Target, the tail terminator of Bifidobacterium pseudolongum (possibly a single domain of it): MVKRITGAWADPLAMTIHWLTTDATLHATVTATPPADMHTALPLIVCSLAPGGGYDEYTRSQQVDIDIYATGHAQAMRVMAGVEARLAVLQGTGDEYGYVDESELTGFAELPHTPPDIIRLAGTVTLAMRPQ

Starting design, a 66-residue minibinder: SKEAEQEHRYLLYVLRRIRAAKAAGEDVARDPRDWLGEINYRLARRLARSSRRVREALEKIERALA

This is the structural model for those sequences.
Amino acid sequence: MVKRITGAWADPLAMTIHWLTTDATLHATVTATPPADMHTALPLIVCSLAPGGGYDEYTRSQQVDIDIYATGHAQAMRVMAGVEARLAVLQGTGDEYGYVDESELTGFAELPHTPPDIIRLAGTVTLAMRPQ
Amino acid sequence: SKEAEQEHRYLLYVLRRIRAAKAAGEDVARDPRDWLGEINYRLARRLARSSRRVREALEKIERALA
């Protein structure tokens, strides 16, 4: 089959999961579907599509929610810093999942979690991507 | 301009994708529009008129597909 683009919009959730997964220095599991027993998977990064977004002439902007689950403050801060650094270099970068024209991350905030011995940090990245 | 810088980086990405496909021995479509899409090809052409970086990147894509 002849290689070409399809004209379909790129998948920002798949892109985010792939981008974070391929950075082994995060030492964290990245998934769209959190496991039932989270303690066996920590530190864990869960990505999901968020509401919002929009279109301009060349790109579609969509938001991806990123939840970090960790034990202890040190692990939470390490994973958060790693995710921030990894997403900072995503803008103007692309791979087989697509090309990201713009990448903007909100700051992470701690949210309540049950059981309370797991720390949850929540943030949102907005990706502007072109058709594939 | 900011728009030209963004387009230049995108075109370099497209060129990388073309070169990787050719290095892997894949058949590649020869029309730049099959790699950029119509809207992005028109954008690249427009910006190439006022940006040397965009023009040169687009020319490299065309040569890689020739």
């Amino acid at each position: 089959m002849v290689k070409r683009i399809t004209g379909a919009w790129a998948d920002p959730l798949a892109m985010t999961i792939h981008w974070l997964t391929t950075d082994a220095t995060l030492h964290a599991t990245v998934t769209a579907t959190p496991p039932a027993d989270m303690h066996t998977a920590l530190p864990l990064i869960v990505c999901s599509l968020a509401p919002g977004g929009g279109y301009d002439e060349y790109t579609r902007s969509q938001q991806v929610d990123i939840d970090i689950y960790a034990t202890g403050h040190a692990q939470a801060m390490r994973v958060m810093a790693g995710v921030e650094a990894r997403l900072a270099v995503l803008q103007g970068t692309g791979d087989e999942y697509g090309y990201v024209d713009e990448s903007e991350l909100t700051g992470f905030a701690e949210l309540p979690h049950t059981p309370p011995d797991i720390i949850r940090l929540a943030g949102t990245v907005t990706l502007a991507m072109r058709p594939q | 301009s900011k728009e030209a810088e963004q387009e230049h980086r995108y075109l370099l990405y497209v060129l990388r994708r073309i070169r990787a496909a050719k290095a892997a021995g894949e058949d590649v479509a020869r029309d730049p529009r099959d790699w950029l899409g119509e809207i992005n090809y028109r954008l690249a052409r427009r910006l190439a008129r006022s940006s040397r970086r965009v023009r040169e990147a687009l020319e490299k894509i065309e040569r890689a597909l020739a």

The site combined strands and loops. The binder's first helix lay across target Gly92, Gly94, Asp95 and Tyr99, and also reached Glu102 and Arg130. The binder loop that followed ran along the target's N-terminal segment, Val2 to Ile5, and the second helix met target Tyr58 and Arg130. All structures and binding effects described here were computed, and none was measured.

Each design was made from, and compared with, the best one so far, called the baseline. Substitutions always refer to the binder.

## Design 1: positions 7, 40 and 53

With Glu7Gln + Asn40Ser + Arg53Glu, computed binding went up, and this design became the baseline. Binder Glu7 had formed a salt bridge with target Arg130, which Gln7 replaced with a hydrogen bond. Ser40, in the second helix, kept the hydrogen bond that Asn40 had made to the same arginine. Position 53, in the third helix, had no lasting contact before or after. Neutral polar partners apparently sufficed for Arg130, although the gain could not be assigned to one substitution.

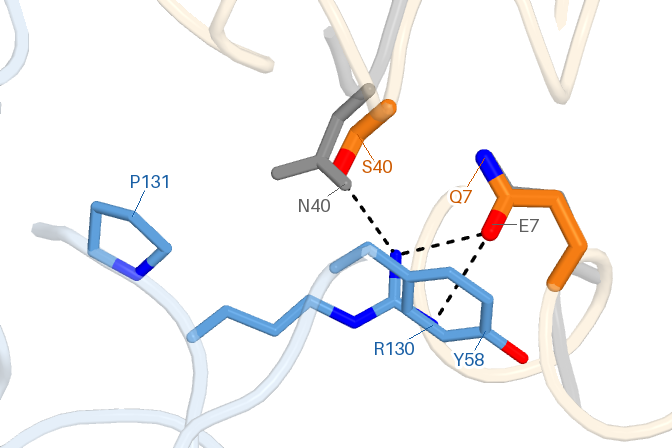
Asn40Ser and Glu7Gln near target Tyr58, Arg130 and Pro131, with old side chains gray, new ones orange and target residues blue. Each close-up shows one of several predicted models, with close polar atoms joined by dashes; the description keeps to bonds found in a majority of the models.

## Design 2: positions 10, 13 and 17

Tyr10Val + Tyr13Lys + Arg17Asn made binding far less likely, by the model, and no reliable placement was found. In the first helix, Tyr10 had rested against target Tyr99 and Arg130. Tyr13 had covered target Gly94, Asp95, Gly98 and Tyr99 and hydrogen-bonded to the Asp95 backbone. Losing both rings probably outweighed any relief from removing Arg17's positive charge near target Lys3.

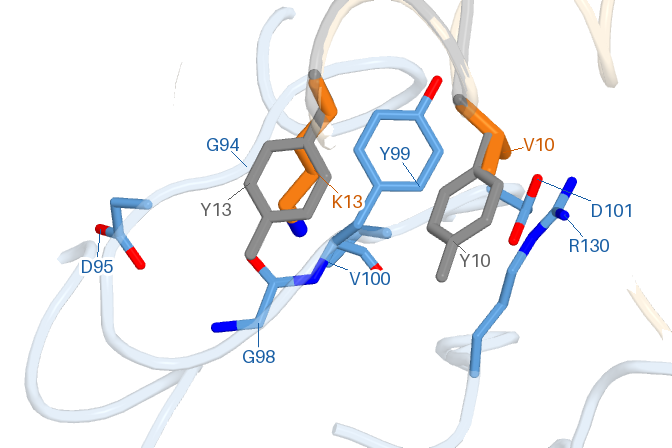
Tyr13Lys and Tyr10Val laid onto the baseline pose, with target Gly94, Asp95, Tyr99 and Arg130.

## Design 3: positions 9, 13 and 36

Arg9Ala + Tyr13Leu + Leu36Gln sent computed binding sharply down and left the binder's position uncertain. Arg9 had only grazed target Gly92 and Tyr99, and Leu36 had brushed target Ile5. Suspicion therefore fell on position 13, where leucine offered neither a flat face nor a hydroxyl.

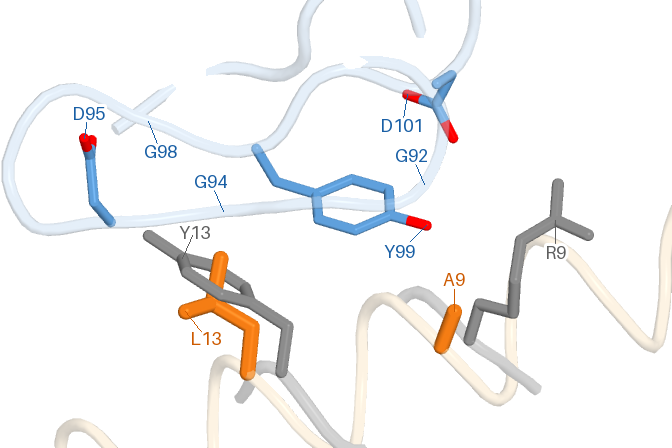
Tyr13Leu and Arg9Ala beside target Gly92, Gly94, Asp95 and Tyr99.

## Design 4: position 13

Tyr13Arg alone lowered computed binding steeply, with no dependable model of the complex. Glycines leave the backbone exposed, and the tyrosine ring had lain over such a patch at target Gly94 and Gly98. A flexible, charged side chain was presumably a poor cover for it, even with target Asp95 nearby.

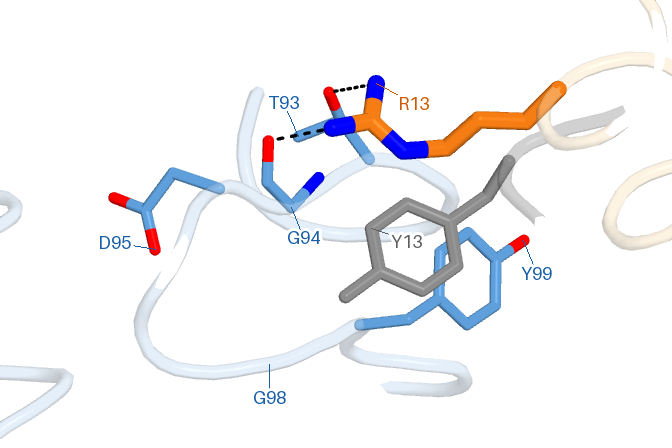
Tyr13Arg with target Gly94, Asp95, Gly98 and Tyr99.

## Design 5: positions 34 and 40

The design carrying Asp34Trp + Ser40Tyr was much less likely to bind, by the model, and had no well-defined pose. Asp34, in the binder loop, had packed and formed a salt bridge with target Arg4, while its backbone hydrogen-bonded to that of target Ile5. Ser40 had bonded to target Arg130. Either large ring could have disrupted a compact polar contact.

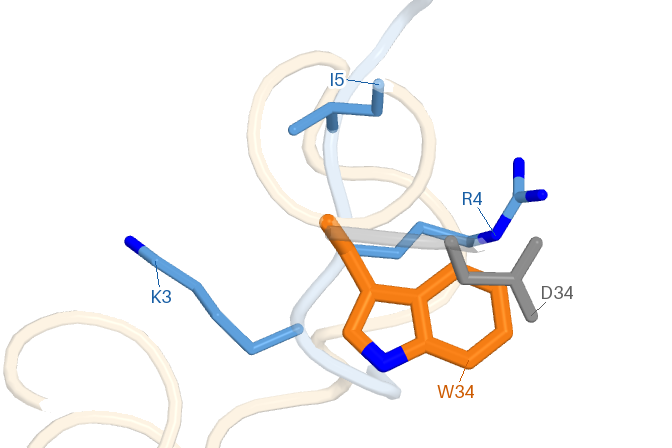
Asp34Trp laid onto the baseline pose, beside target Lys3, Arg4 and Ile5.

## Design 6: positions 3, 10 and 29

After Glu3Arg + Tyr10Ser + Ala29Gly, computed binding fell a long way, and the binder could not be placed with confidence. Arg3 removed a negative charge near target Glu57, but Ser10 was too small to replace the ring against target Tyr99 and Arg130. Glycine may also have loosened the loop where Ala29 had paired with the backbone of target Lys3.

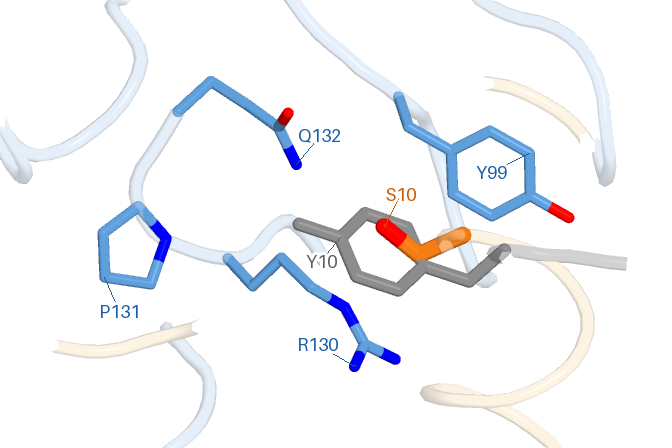
Tyr10Ser near target Tyr99, Arg130 and Pro131.

## Design 7: positions 27 and 40

Asp27Glu + Ser40Tyr drove computed binding far down. The binder shifted, and neither new residue held a contact. Asp27's packing against target Val2 was lost, as were the backbone bonds from binder residues 27 and 29 to target Lys3. So were the hydrogen bonds from Ser40 to target Arg130 and Gln6 to target Glu102. Tyr40 had now accompanied two large losses, though never alone.

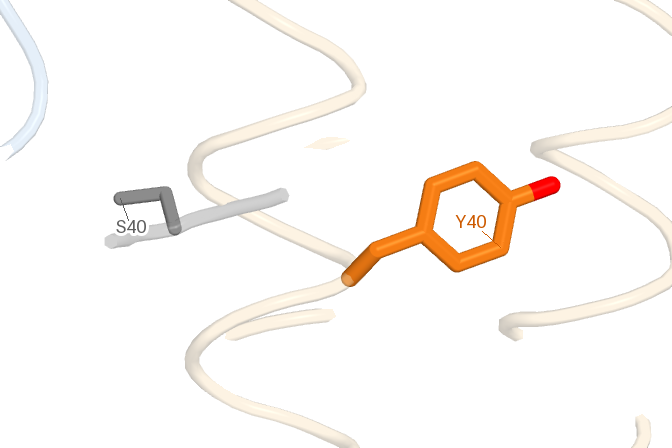
Ser40Tyr with the old binder laid onto the new pose, where no target residue is close enough to be drawn.

## Design 8: positions 13 and 37

By the model, Tyr13Trp + Gly37Leu made binding less likely. Trp13 still covered target Gly94 and Tyr99 but lacked the bond to the Asp95 backbone. In the loop, Gly37 had scarcely reached target Ile5, whereas Leu37 packed against Ile5, Gly7 and Pro131. Salt bridges appeared from binder Lys2 to target Glu102 and binder Arg46 to target Glu57, but Ala29 lost its backbone bond to target Lys3. Added contacts did not guarantee a better prediction.

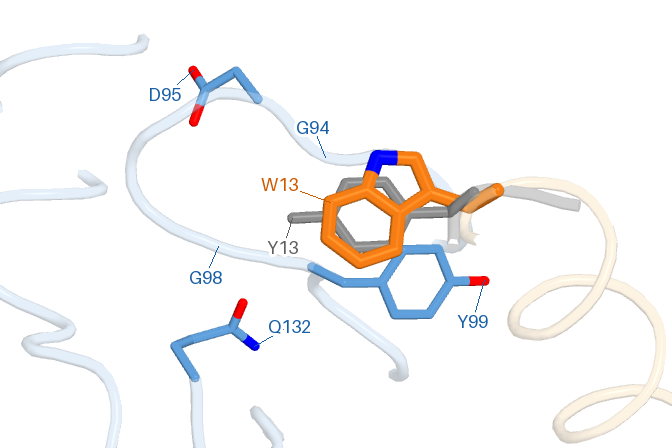
Tyr13Trp beside target Gly94, Asp95, Gly98 and Tyr99.

## Design 9: position 16

Arg16Leu left computed binding about the same, and the baseline was kept. Arg16 had made only glancing contact with target Gly94, and leucine made no persistent contact. This first-helix position seemed peripheral.

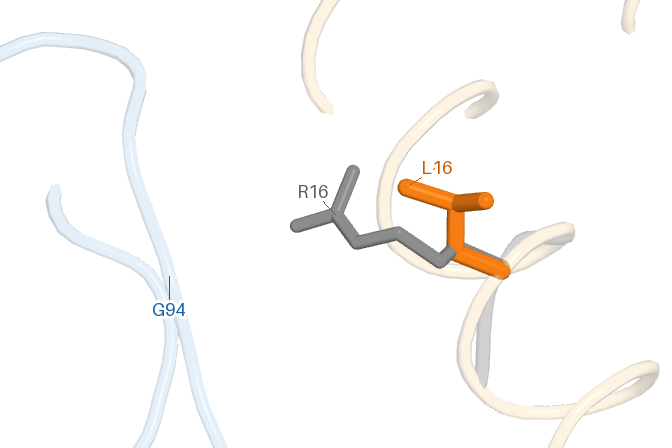
Arg16Leu near target Gly94.

## Design 10: positions 9, 27 and 33

Computed binding under Arg9Asn + Asp27Thr + Arg33Pro went down. Thr27 preserved the backbone bond to target Lys3 but no longer packed against Val2. Asn9 only skimmed target Tyr99, and Pro33 lost Arg33's faint contact with target Ile5. Binder Lys2 and Arg17 gained contacts elsewhere, so the cause was unclear, though a weakened loop was plausible.

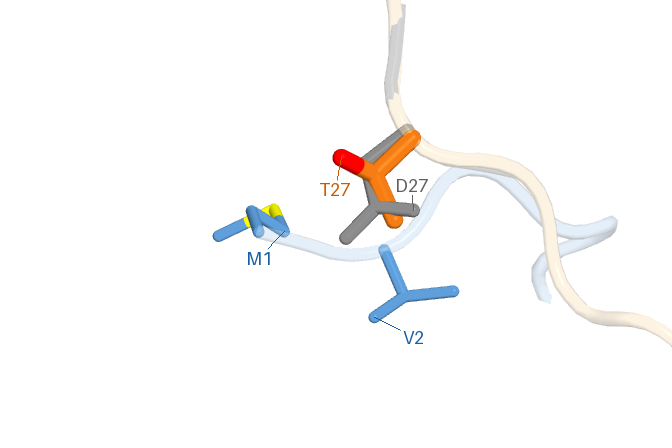
Asp27Thr beside target Met1 and Val2.

## Design 11: position 34

With Asp34His, the binder became far less likely to bind, by the model. Histidine hardly reached target Arg4, and both the salt bridge and the backbone bond to target Ile5 vanished. The binder moved, and its residues 27 and 29 let go of target Lys3. The short, negative side chain appeared to hold the whole loop in register.

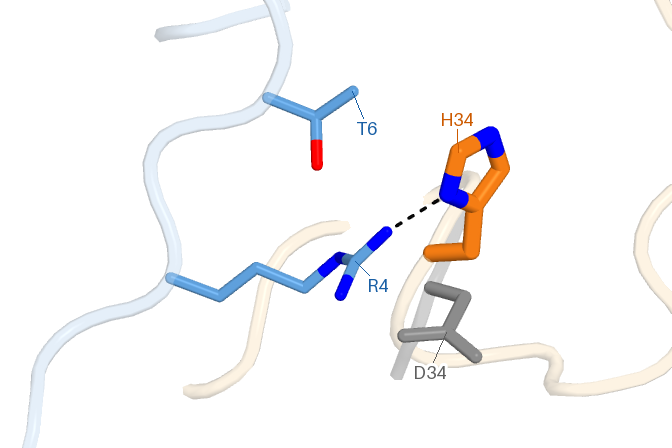
Asp34His with target Arg4 and Thr6.

## Design 12: position 37

Gly37Pro raised computed binding and was carried into the baseline. Where glycine had just grazed target Ile5, proline packed against both Ile5 and Pro131. Its compact ring probably suited these nonpolar neighbors, and its restricted backbone may have steadied the loop.

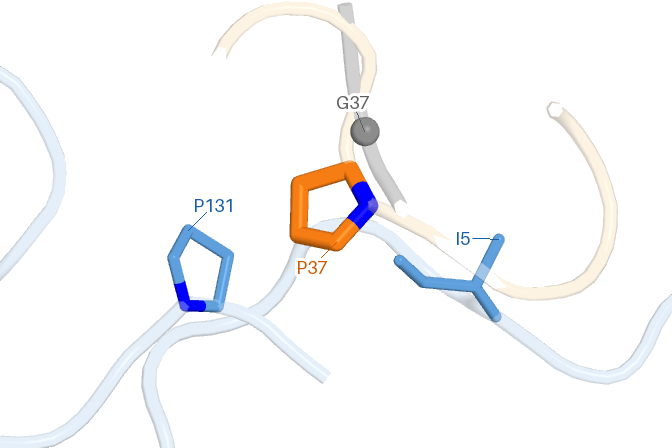
Gly37Pro with target Ile5 and Pro131.

## Design 13: position 37

Pro37Val brought computed binding down. Valine kept the contact with target Pro131 but lost Ile5. Nonpolar character alone was apparently insufficient, and proline's shape or rigidity seemed to matter.

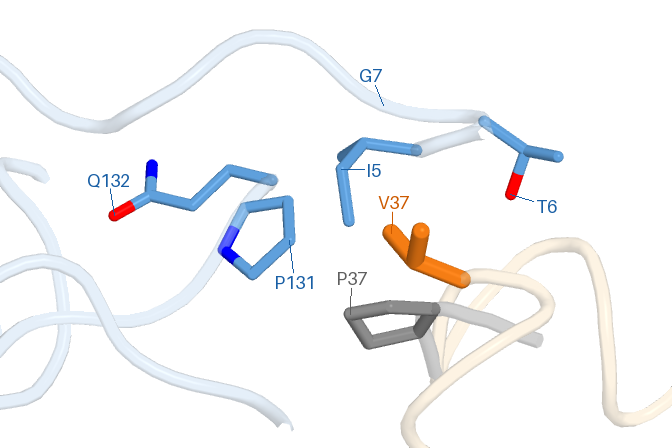
Pro37Val near target Ile5, Gly7 and Pro131.

## Design 14: positions 17 and 46

For Arg17Gln + Arg46Trp, computed binding dropped greatly. In the baseline, Arg17 had hydrogen-bonded to the backbone of target Asp95 and lain against Glu96, whereas Gln17 merely brushed target Lys3 and Asp95. Trp46, in the second helix, gave up Arg46's marginal contact with target Glu57. Both substitutions removed positive charge near acidic target residues, and their effects could not be separated.

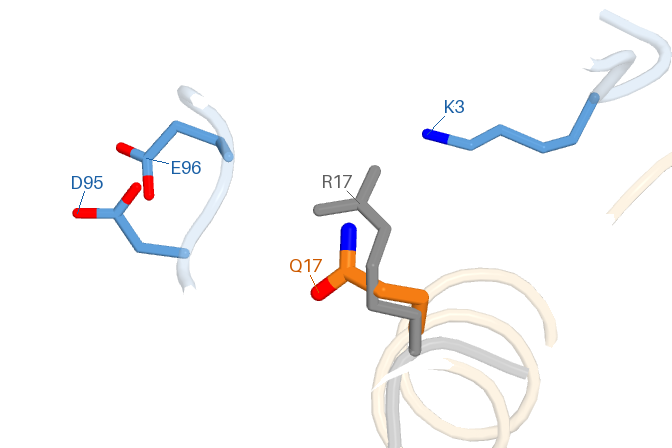
Arg17Gln among target Lys3, Asp95 and Glu96.

## Design 15: positions 13 and 37

Tyr13Trp + Pro37Gly produced no clear change in computed binding, so the baseline stood. Trp13 again lay on target Gly94 and Tyr99 without the Asp95 bond. Gly37 surrendered proline's packing on target Ile5 and Pro131, while binder Trp35 gained contact with target Val2. Holding level without the proline suggested that tryptophan served at least as well as tyrosine. It also pointed to Leu37 as the liability in design 8, which differed from this one only at that position.

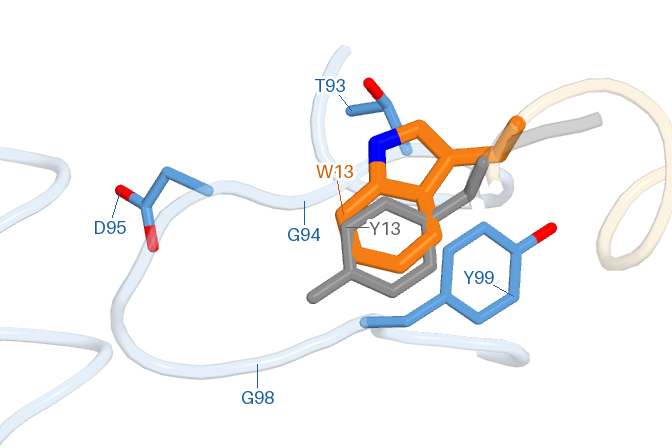
Tyr13Trp with target Thr93, Gly94, Asp95 and Tyr99.

## Design 16: position 13

The model rated Tyr13Ser less likely to bind. Serine retained contact with target Tyr99 but left Gly94 and Asp95 uncovered. The loss was milder than arginine's had been, perhaps because a small neutral residue only left a gap, without adding bulk and charge that fitted poorly.

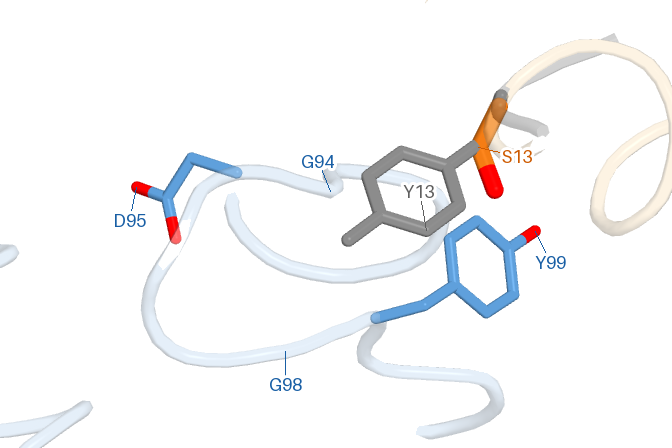
Tyr13Ser beside target Gly94, Asp95, Gly98 and Tyr99.

## Design 17: positions 26 and 36

Glu26Arg + Leu36Lys took computed binding far below the baseline. Glu26 had formed a salt bridge with target Arg4, and Leu36 had lightly touched target Ile5. Neither replacement kept a contact, the binder shifted, and Asp34 lost its backbone bond to Ile5. The positive charges added to the loop were probably repelled by target Lys3 and Arg4.

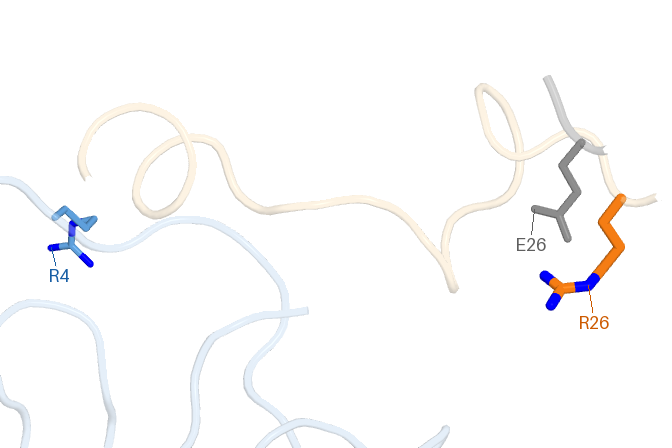
Glu26Arg near target Arg4.

## Design 18: position 35

Trp35Asp caused a large fall in computed binding. The loop tryptophan had packed against target Arg4, but aspartate found no stable partner despite its complementary charge. The pose changed, and Asp34 again lost its backbone bond to target Ile5. The position seemed to need a broad ring, possibly to support the loop's shape as well.

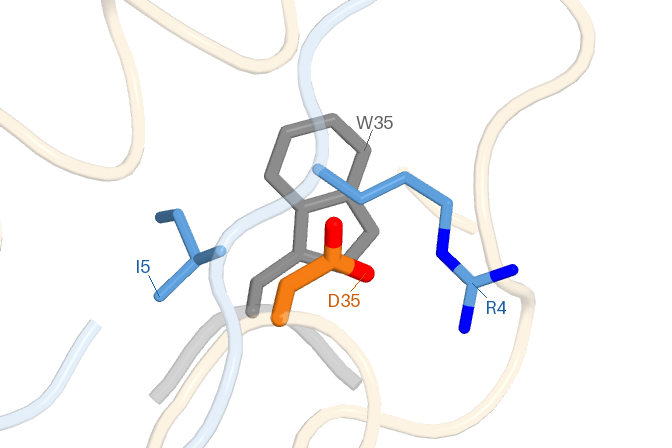
Trp35Asp with target Arg4 and Ile5.

## Design 19: positions 6 and 8

With Gln6Arg + His8Gln, computed binding went up greatly, and both substitutions were retained. Gln6, in the first helix, had hydrogen-bonded to target Tyr58 and Glu102. Arg6 kept the Tyr58 bond, packed against Tyr58, Asp101 and Glu102, and formed salt bridges with both acids, despite the like charge of target Arg130 nearby. Binder Glu3 also traded its proximity to target Glu57 for a hydrogen bond to Tyr58. Position 8 had no lasting contact in either form, making Arg6 the likelier source of the gain, although it was not tested alone.

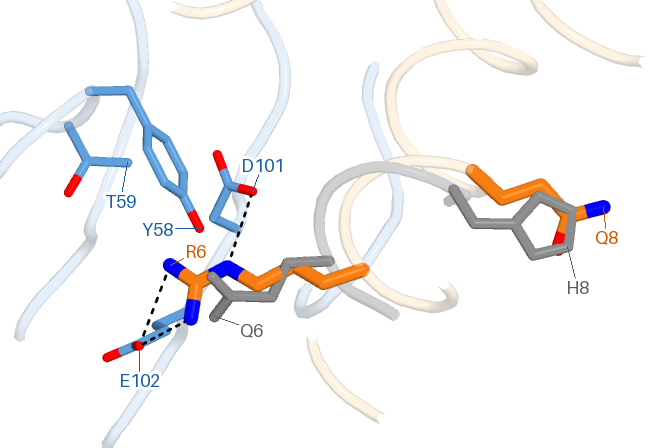
Gln6Arg and His8Gln with target Tyr58, Thr59, Asp101 and Glu102.

## The final design and its site

Design 19 was the best overall. It carried Gln6Arg + Glu7Gln + His8Gln + Gly37Pro + Asn40Ser + Arg53Glu, had a confidently modelled interface, and was far more likely to bind than the starting design, by the model.

Final sequence: SKEAERQQRYLLYVLRRIRAAKAAGEDVARDPRDWLPEISYRLARRLARSSREVREALEKIERALA

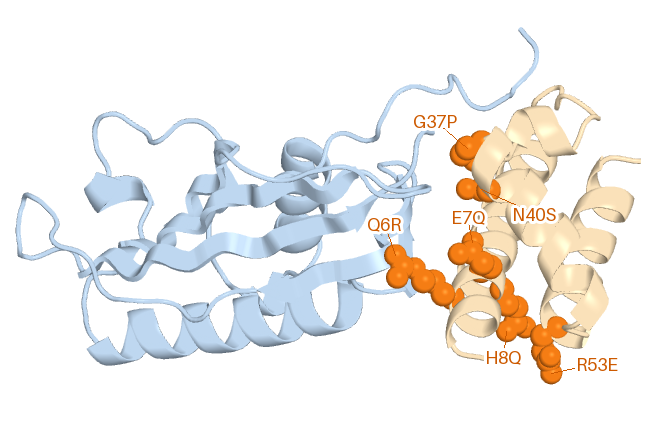
The whole final complex, with the target pale blue, the binder pale orange and side chains that differ from the start as orange spheres.

On the binder's first helix, the predictions favored a long positive side chain at position 6, facing target Asp101 and Glu102, and an aromatic ring at 13, over target Gly94 and Tyr99. They also supported keeping Tyr10 against target Tyr99 and Arg130, and Arg17 against target Asp95 and Glu96, although those two were changed only in combinations. Neutral hydrogen-bonding residues at 7 and 40 suited target Arg130, while position 16 tolerated leucine.

In the loop, the predictions favored backbone pairing from residues 27, 29 and 34 to target Lys3 and Ile5, with aspartate at 34 for target Arg4, tryptophan at 35, and proline at 37 against target Ile5 and Pro131. They argued against non-aromatic residues at 13, loss of the acid at 34 or the ring at 35, and branched side chains at 37. Less certainly, they disfavored a bulky ring at 40 and added positive charge facing the target's basic N-terminus.